A tryptophan, set on a strand among tyrosines and acidic side chains, was the most distinctive residue of this site on chloroplastic Protein CutA from Arabidopsis thaliana. The starting design was a helical minibinder of 92 residues, which served as the first baseline. All structures and binding effects described here were computed predictions, not bench measurements.

Target sequence: MEESSKTVPSIVVYVTVPNREAGKKLANSIVQEKLAACVNIVPGIESVYEWEGKVQSDSEELLIIKTRQSLLEPLTEHVNANHEYDVPEVIALPITGGSDKYLEWLKNSTRN

Starting binder: GRAEVRRLRRRAGELFDALIEDLRGDPEARAAIATEGRIFMRNPAYGEKFKKNLKRIIRVARRLMPKHRGNPDAYSHLKELLEVAQALLAMQ

Computed backbone of the complex, before any changes:
């Protein structure tokens, strides 16, 4: 049972994007749709992975998305629909704690 | 057919790689090619996202060719990339 109505179970979601422009467009739409309270855009990441038998290295950007656990599914659908890649990375980690005022703001800034 | 799509897709990949080196003197052009090449490799050779990527590749190649007439390797690779992208788009 939830002890306080001021906070809700929350998550951090990682999504990679191909460049700054894609990241800004996606981040803005996520916040405008109230699918997240905040999206950090981290430039200058290097993504290393195997593709077609060869190790690849790409310059990309990382979105760090803070939202409610309950919004993971609609957020994922939104990212899938609006991302340049066919299968974008969308992975979530639980926020196990944090400042009450921040977590309250997160709740109040997102779809109920 | 499917064999021709696979051949053209492989050739496009080779052209993206070549252009990264060819365009080393024009960071904006190199970045544009790198971005579209990355998106190209991350999509299957069908569907709406693939078509949109092909259209952007065509636009980028057309924009860059006049700038690089004095760079024969870049110019010839851009021209071929344009032709490959146009062929792939026509097969959709």
């Amino acid at each position: 049972m939830e002890e306080s109505s001021k906070t809700v179970p929350s998550i951090v979601v990682y999504v990679t994007v191909p460049n700054r422009e894609a990241g800004k467009k996606l981040a803005n739409s996520i916040v405008q749709e109230k699918l997240a309270a905040c999206v950090n855009i981290v430039p200058g990441i290097e993504s290393v992975y195997e593709w077609e038998g060869k190790v690849q290295s790409d310059s990309e950007e990382l979105l760090i998305i803070k939202t409610r656990q309950s919004l993971l599914e609609p957020l994922t659908e939104h990212v899938n629909a609006n991302h340049e890649y066919d299968v974008p990375e969308v992975i979530a980690l639980p926020i196990t704690g944090g400042s009450d005022k921040y977590l309250e703001w997160l709740k109040n800034s997102t779809r109920n | 057919g499917r064999a021709e799509v696979r051949r053209l897709r492989r050739r496009a990949g080779e052209l993206f790689d070549a252009l990264i080196e060819d365009l080393r003197g024009d960071p904006e052009a190199r970045a544009a090619i790198a971005t579209e090449g990355r998106i190209f490799m991350r999509n299957p050779a069908y569907g709406e996202k693939f078509k949109k990527n092909l259209k952007r590749i065509i636009r980028v190649a057309r924009r860059l060719m006049p700038k690089h007439r004095g760079n024969p390797d870049a110019y010839s690779h851009l021209k071929e990339l344009l032709e490959v992208a146009q062929a792939l788009l026509a097969m959709q």

## Variant 1

Valine went in place of Asn43, a binder loop residue that hydrogen-bonded to the backbone of target Glu84 and Asp86 and rested against Asp86. The substitution was predicted to be damaging, and the baseline stood. No reliable pose emerged, though valine's branching close to the backbone may have suited this loop poorly.

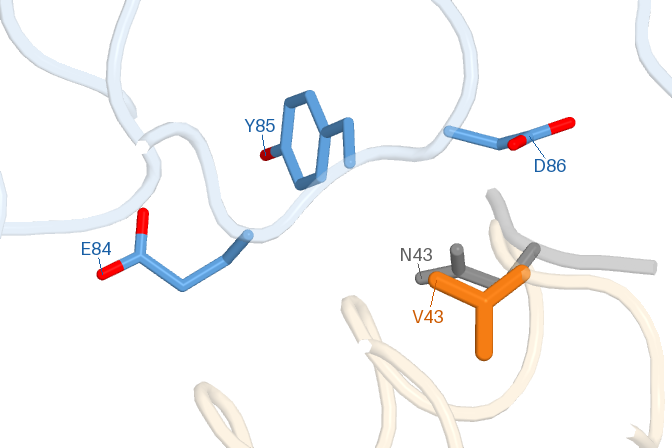
Valine in place of binder Asn43 near target Glu84, Tyr85 and Asp86, with the old side chain gray, the new one orange and target residues blue. These views use one predicted model apiece and draw its polar contacts as dashes; the text follows the consensus of the predictions, so the two can differ.

## Variant 2

The binder received tyrosine in place of Thr35, asparagine in place of Met41, arginine in place of Pro44 and serine in place of Lys49. On the target, Thr35 had grazed Asn19, Met41 had held Trp51 through packing and a backbone hydrogen bond, and Pro44 had met Asp86. Lys49 had hydrogen-bonded to the backbone of target Asn80, His83 and Tyr85.

Predicted to be damaging, the set was dropped. Its placement was uncertain, and no single substitution could be blamed.

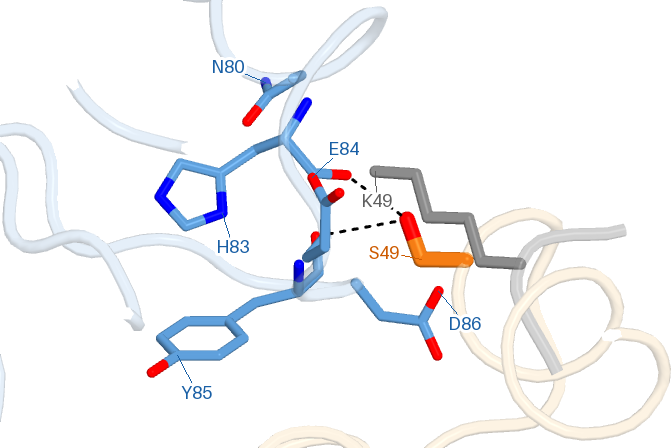
Serine in place of binder Lys49, with target Asn80 and His83 through Asp86.

## Variant 3

This variant carried alanine in place of Leu15, glutamate in place of Pro44 and glutamate in place of Asp73. Only the loop proline had steadily touched the target, at Asp86; the others sat in helices 1 and 4.

The combination was predicted to be advantageous and became the baseline. Glu44 made a backbone hydrogen bond to target Asp86, while Ala15 and Glu73 had no lasting contact. Binder Arg38 gained a hydrogen bond to target Tyr85, and Met41 lost its backbone bond to target Trp51. Proline lacks an amide hydrogen, so replacing it plausibly supplied a backbone donor, although that substitution was not tested alone.

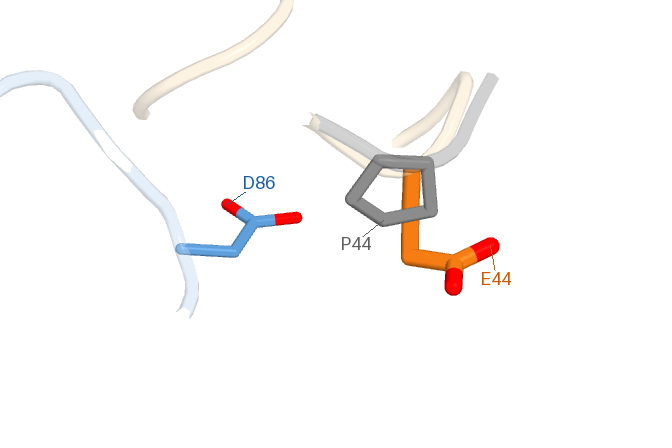
Glutamate in place of binder Pro44, with target Asp86.

## Variant 4

In helix 2, glutamate went in place of Met41, which lay against target Trp51 and Gln56. This was predicted to be severely damaging, so methionine stayed. The complex could not be modelled reliably. A carboxylate probably covered the tryptophan poorly and may have been repelled by nearby target Asp58.

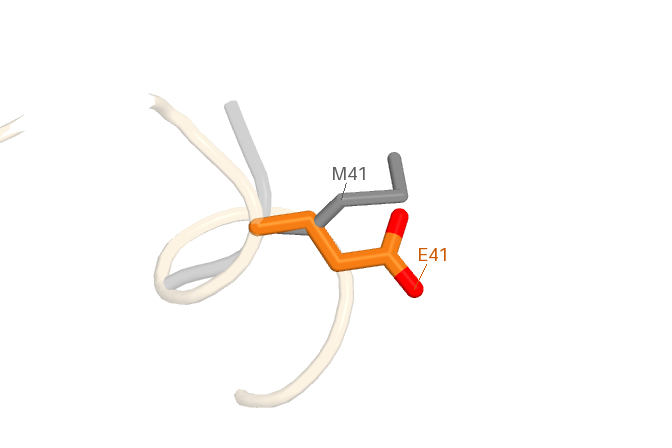
Glutamate in place of binder Met41, with the old binder overlaid on the new pose.

## Variant 5

Tyrosine was put in place of Lys49 in helix 3. The lysine had leaned on target His83 and hydrogen-bonded to the backbone of Asn80, His83 and Tyr85. The predicted effect was strongly damaging, and the baseline was kept. There was no dependable pose to inspect, but a rigid phenol seemed unlikely to replace a flexible ammonium group able to reach several carbonyls at once.

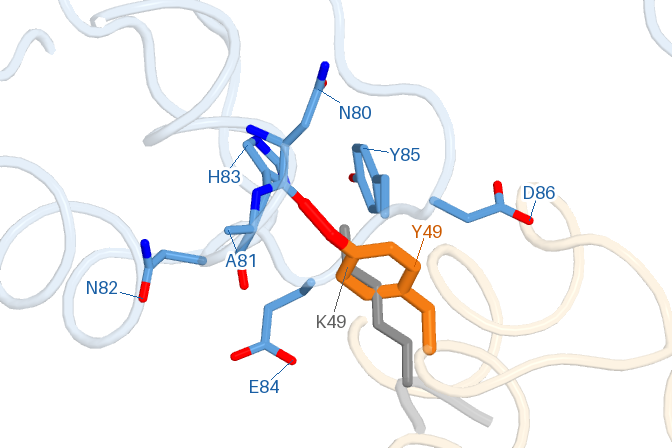
Tyrosine in place of binder Lys49, with target Asn80 through Asp86.

## Variant 6

The substitutions were methionine in place of Arg38, asparagine in place of Ile39, isoleucine in place of Arg42 and asparagine in place of Glu44. Arg38 had hydrogen-bonded to target Tyr85 and the Pro18 backbone while touching Asp58 and Glu60. Ile39 had nestled against target Pro18, Glu84 and Tyr85. Arg42 had formed a salt bridge with target Glu60 amid Tyr49, Trp51 and Tyr85, and Glu44 had its backbone bond to target Asp86.

Together they were predicted to be highly damaging, and none was retained. No clear binding mode appeared. Removing both arginines from an acidic surface was a likely cause, though inseparable from the other changes.

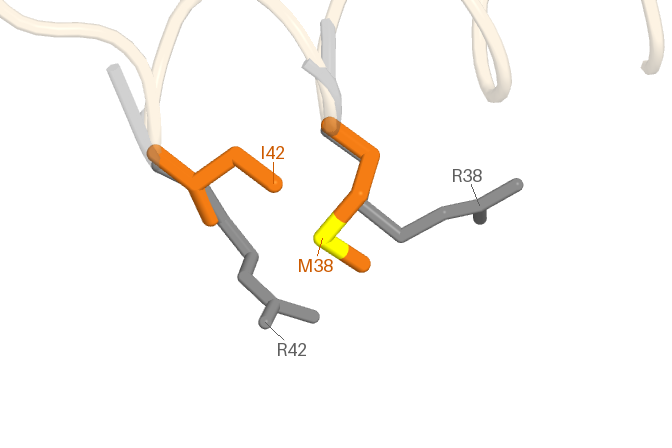
Methionine in place of binder Arg38 and isoleucine in place of Arg42, with the old binder overlaid on the new pose.

## Variant 7

Valine went in place of Arg42, threonine in place of Asn43 and histidine in place of Arg56. Arg42 had paired with target Glu60 and touched the same aromatic rings. Asn43 had bonded to the backbone of target Glu84 and Asp86 and lain against Tyr85 and Asp86. Binder Arg56, in helix 3, had only brushed target Glu84.

The variant was discarded, having been predicted to be severely damaging. Its pose was unresolved. Loss of the Arg42 salt bridge may have mattered, as may threonine's valine-like branching at position 43.

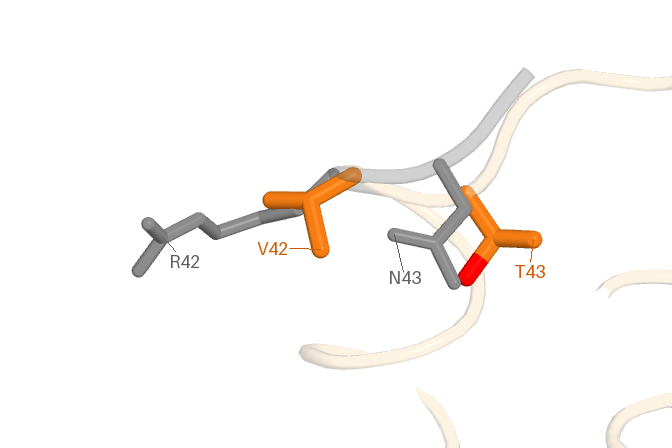
Valine in place of binder Arg42 and threonine in place of Asn43, with the old binder overlaid on the new pose.

## Variant 8

The binder took asparagine in place of Asp17, glutamine in place of Thr35, lysine in place of Arg38 and arginine in place of Met41. Asp17, in helix 1, had no regular partner, and Thr35 had skimmed target Pro18 and Asn19. Arg38 had contacted target Pro18, Asp58, Glu60 and Tyr85, while Met41 had covered target Trp51 and Gln56.

These substitutions were predicted to be advantageous, and all entered the baseline. Arg41 kept methionine's packing and added a salt bridge to target Asp58, a hydrogen bond to Tyr49 and a backbone bond to Trp51. Lys38 bonded to the backbone of target Pro18 and Ser59 and lay against Pro18 and Asp58. Asn17 and Gln35 made only glancing contacts. Binder Phe40 now met target Trp51, while Arg42 left that ring and gained a backbone-to-backbone bond with target Asp86.

Arginine at 41 plausibly helped by combining a long packing surface with a charge complementary to the site, but its share was not isolated.

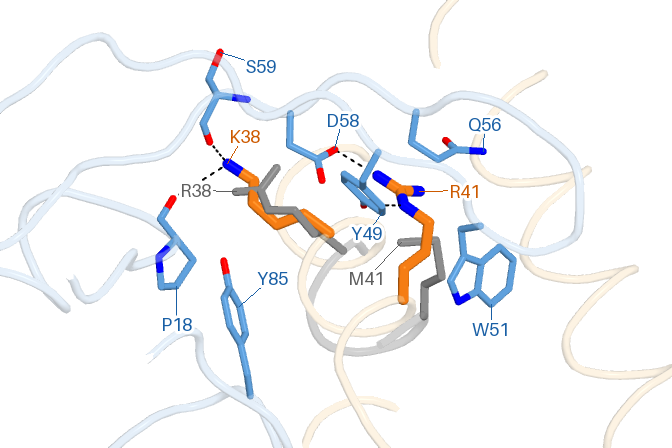
Lysine in place of binder Arg38 and arginine in place of Met41, with target Pro18, Tyr49, Trp51, Gln56, Asp58, Ser59 and Tyr85.

## Variant 9

Glutamine was tried in place of Glu44, which touched target Asp86 and made a backbone hydrogen bond to it. The change was predicted to be tolerated, essentially neutral, so the baseline remained. Gln44 preserved both interactions, suggesting that the backbone mattered more here than the charge. Elsewhere, binder Arg9 paired with target Glu52 and Gln35 bonded to target Asn19, while Lys49 lost packing against target Tyr85.

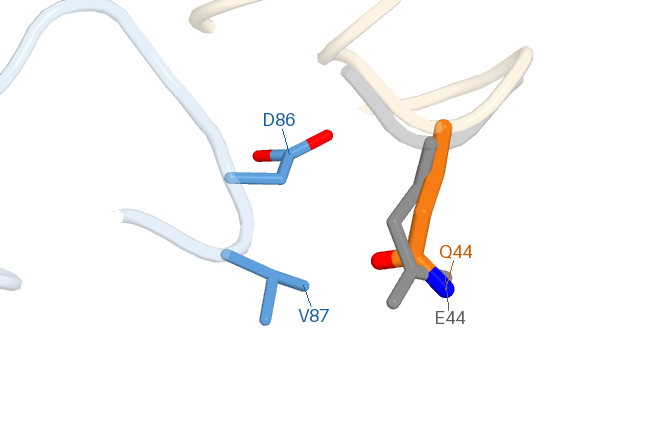
Glutamine in place of binder Glu44, with target Asp86 and Val87.

## Variant 10

This variant had tyrosine in place of Gly13, methionine in place of Arg41 and asparagine in place of Arg42. Gly13, in helix 1, had scarcely reached target Trp51. Both arginines had bonded to target Tyr49 and Asp58; Arg41 also held target Trp51 and Gln56, and Arg42 held target Glu60, Tyr85 and Asp86.

A strongly damaging effect was predicted, leaving the baseline unchanged, and no trustworthy pose was obtained. Methionine had served at 41 in earlier baselines, so the loss of Arg42 or crowding by the new tyrosine probably contributed.

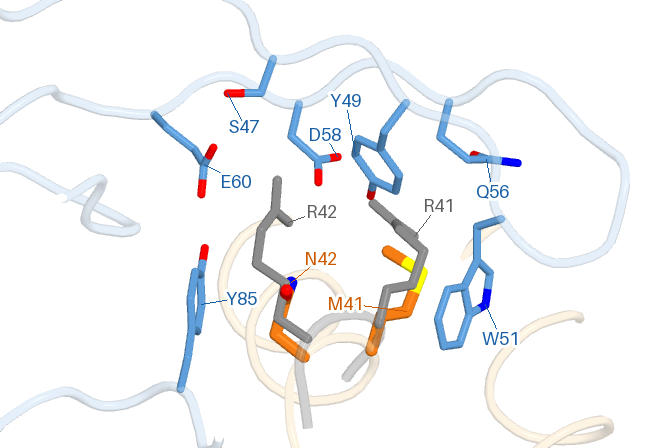
Asparagine in place of binder Arg42 and methionine in place of Arg41, with target residues including Tyr49, Trp51, Asp58, Glu60 and Tyr85.

## Variant 11

Leucine went in place of Asn43, which at this stage touched target Asp86 and hydrogen-bonded to its backbone. Predicted to be slightly advantageous, the variant became the baseline.

Leu43 gave up the hydrogen bond and settled against target Tyr85 and Asp86. Binder Gln35 gained a bond to target Asn19, while Lys49 lost packing against target His83 and Tyr85. Leucine branches farther from the backbone than valine and may have fitted the loop better, although the two were tried in different baselines.

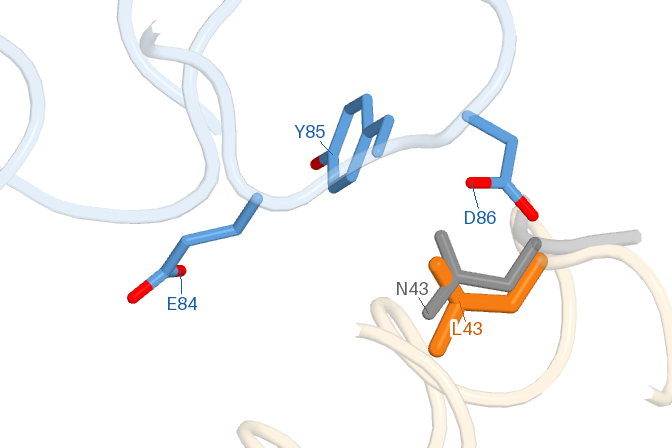
Leucine in place of binder Asn43, with target Glu84, Tyr85 and Asp86.

## Variant 12

The binder loop received serine in place of Leu43, glutamine in place of Glu44 and serine in place of Gly47. Leu43 had contacted target Tyr85 and Asp86, Glu44 had engaged Asp86, and Gly47 had no consistent partner.

The set was predicted to be tolerated, with no net change, and was not carried forward. Ser43 hardly reached target Asp86, but Ser47 hydrogen-bonded to it. Gln44 kept glutamate's contacts and added target Val87, and binder Ile39 gained packing against target Glu84 and Tyr85. These gains may have offset the loss of leucine and of a salt bridge from binder Arg6 to target Glu52.

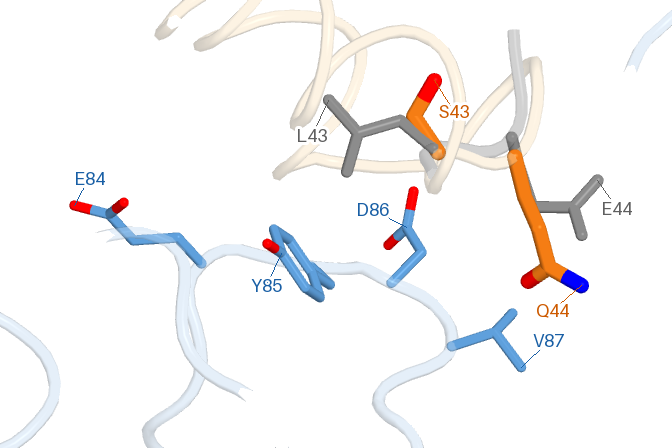
Glutamine in place of binder Glu44 and serine in place of Leu43, with target Glu84 through Val87.

## Variant 13

Arginine went in place of Glu14, leucine in place of Ala15 and arginine in place of Lys38. Neither helix 1 residue had a persistent contact, whereas Lys38 had engaged target Pro18, Asp58 and Ser59.

The result was predicted to be damaging, and the baseline held. Arg38 kept the backbone hydrogen bonds but not the packing against target Pro18, and binder Leu43 lost its hold on target Asp86. Arg14 and Leu15 formed no steady contacts. These small differences did not clearly explain the outcome.

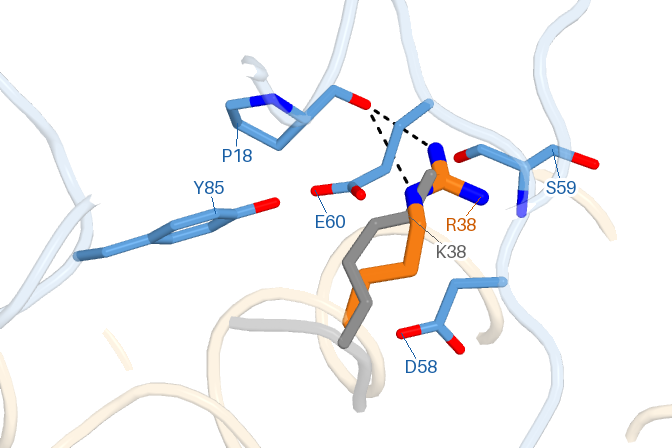
Arginine in place of binder Lys38, with target Pro18, Asp58, Ser59, Glu60 and Tyr85.

## Variant 14

The loop took serine in place of Leu43, glutamine in place of Glu44, proline in place of Ala45 and isoleucine in place of Tyr46. Leu43 had met target Tyr85 and Asp86, Glu44 had bonded to Asp86, Tyr46 had grazed it, and Ala45 had no stable contact.

This was predicted to be damaging, though with some doubt, and was not adopted. Ser43 only brushed target Asp86, Gln44 kept the backbone bond, and neither Pro45 nor Ile46 engaged steadily. Binder Gln35 gained contacts with target Pro18 and Glu84, and Ile39 with Glu84. Unlike variant 12, this loop lacked Ser47 to compensate for leucine, and proline may have constrained it.

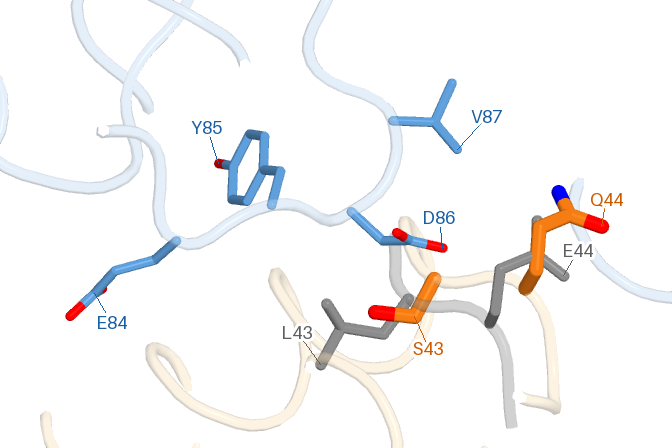
Glutamine in place of binder Glu44 and serine in place of Leu43, beside target Glu84, Tyr85, Asp86 and Val87.

## What the predictions favored

Variant 11 was the best design overall: GRAEVRRLRRRAGEAFNALIEDLRGDPEARAAIAQEGKIFRRLEAYGEKFKKNLKRIIRVARRLMPKHRGNPEAYSHLKELLEVAQALLAMQ

It combined the substitutions of variants 3, 8 and 11, which together were predicted to be highly advantageous over the start. Confidence in its modelled interface was moderate.

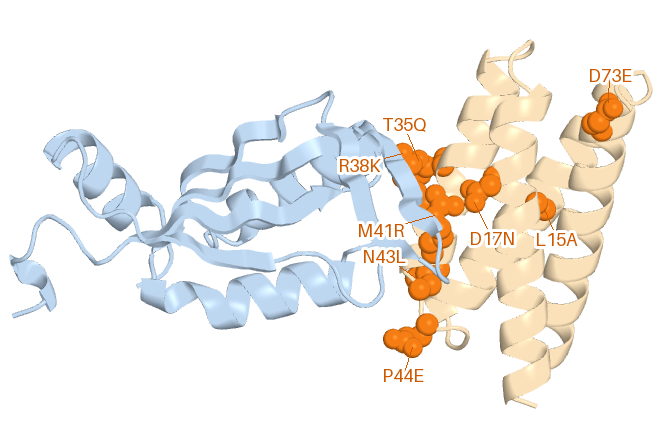
The whole final complex, with the target pale blue, the binder pale orange and side chains differing from the start as orange spheres.

The predictions favored long, positive side chains on helix 2 facing the target's acidic and aromatic strands. Binder Arg41 covered target Trp51 and paired with Asp58, Arg42 bridged target Asp58 and Glu60 beside the tyrosines, and Lys38 bonded to the target backbone. Hydrophobic Ile39 and Phe40 met target Pro18 and Trp51, respectively. Binder Lys49 held the backbone around target His83, Gln35 bonded to target Asn19, and Arg6 and Arg10 paired with target Glu52.

In the binder loop, the predictions slightly favored leucine at 43 and accepted glutamate or glutamine at 44, where a backbone free to hydrogen-bond appeared useful. They disfavored glutamate at 41, valine at 43, tyrosine at 49 and every combination that removed Arg42.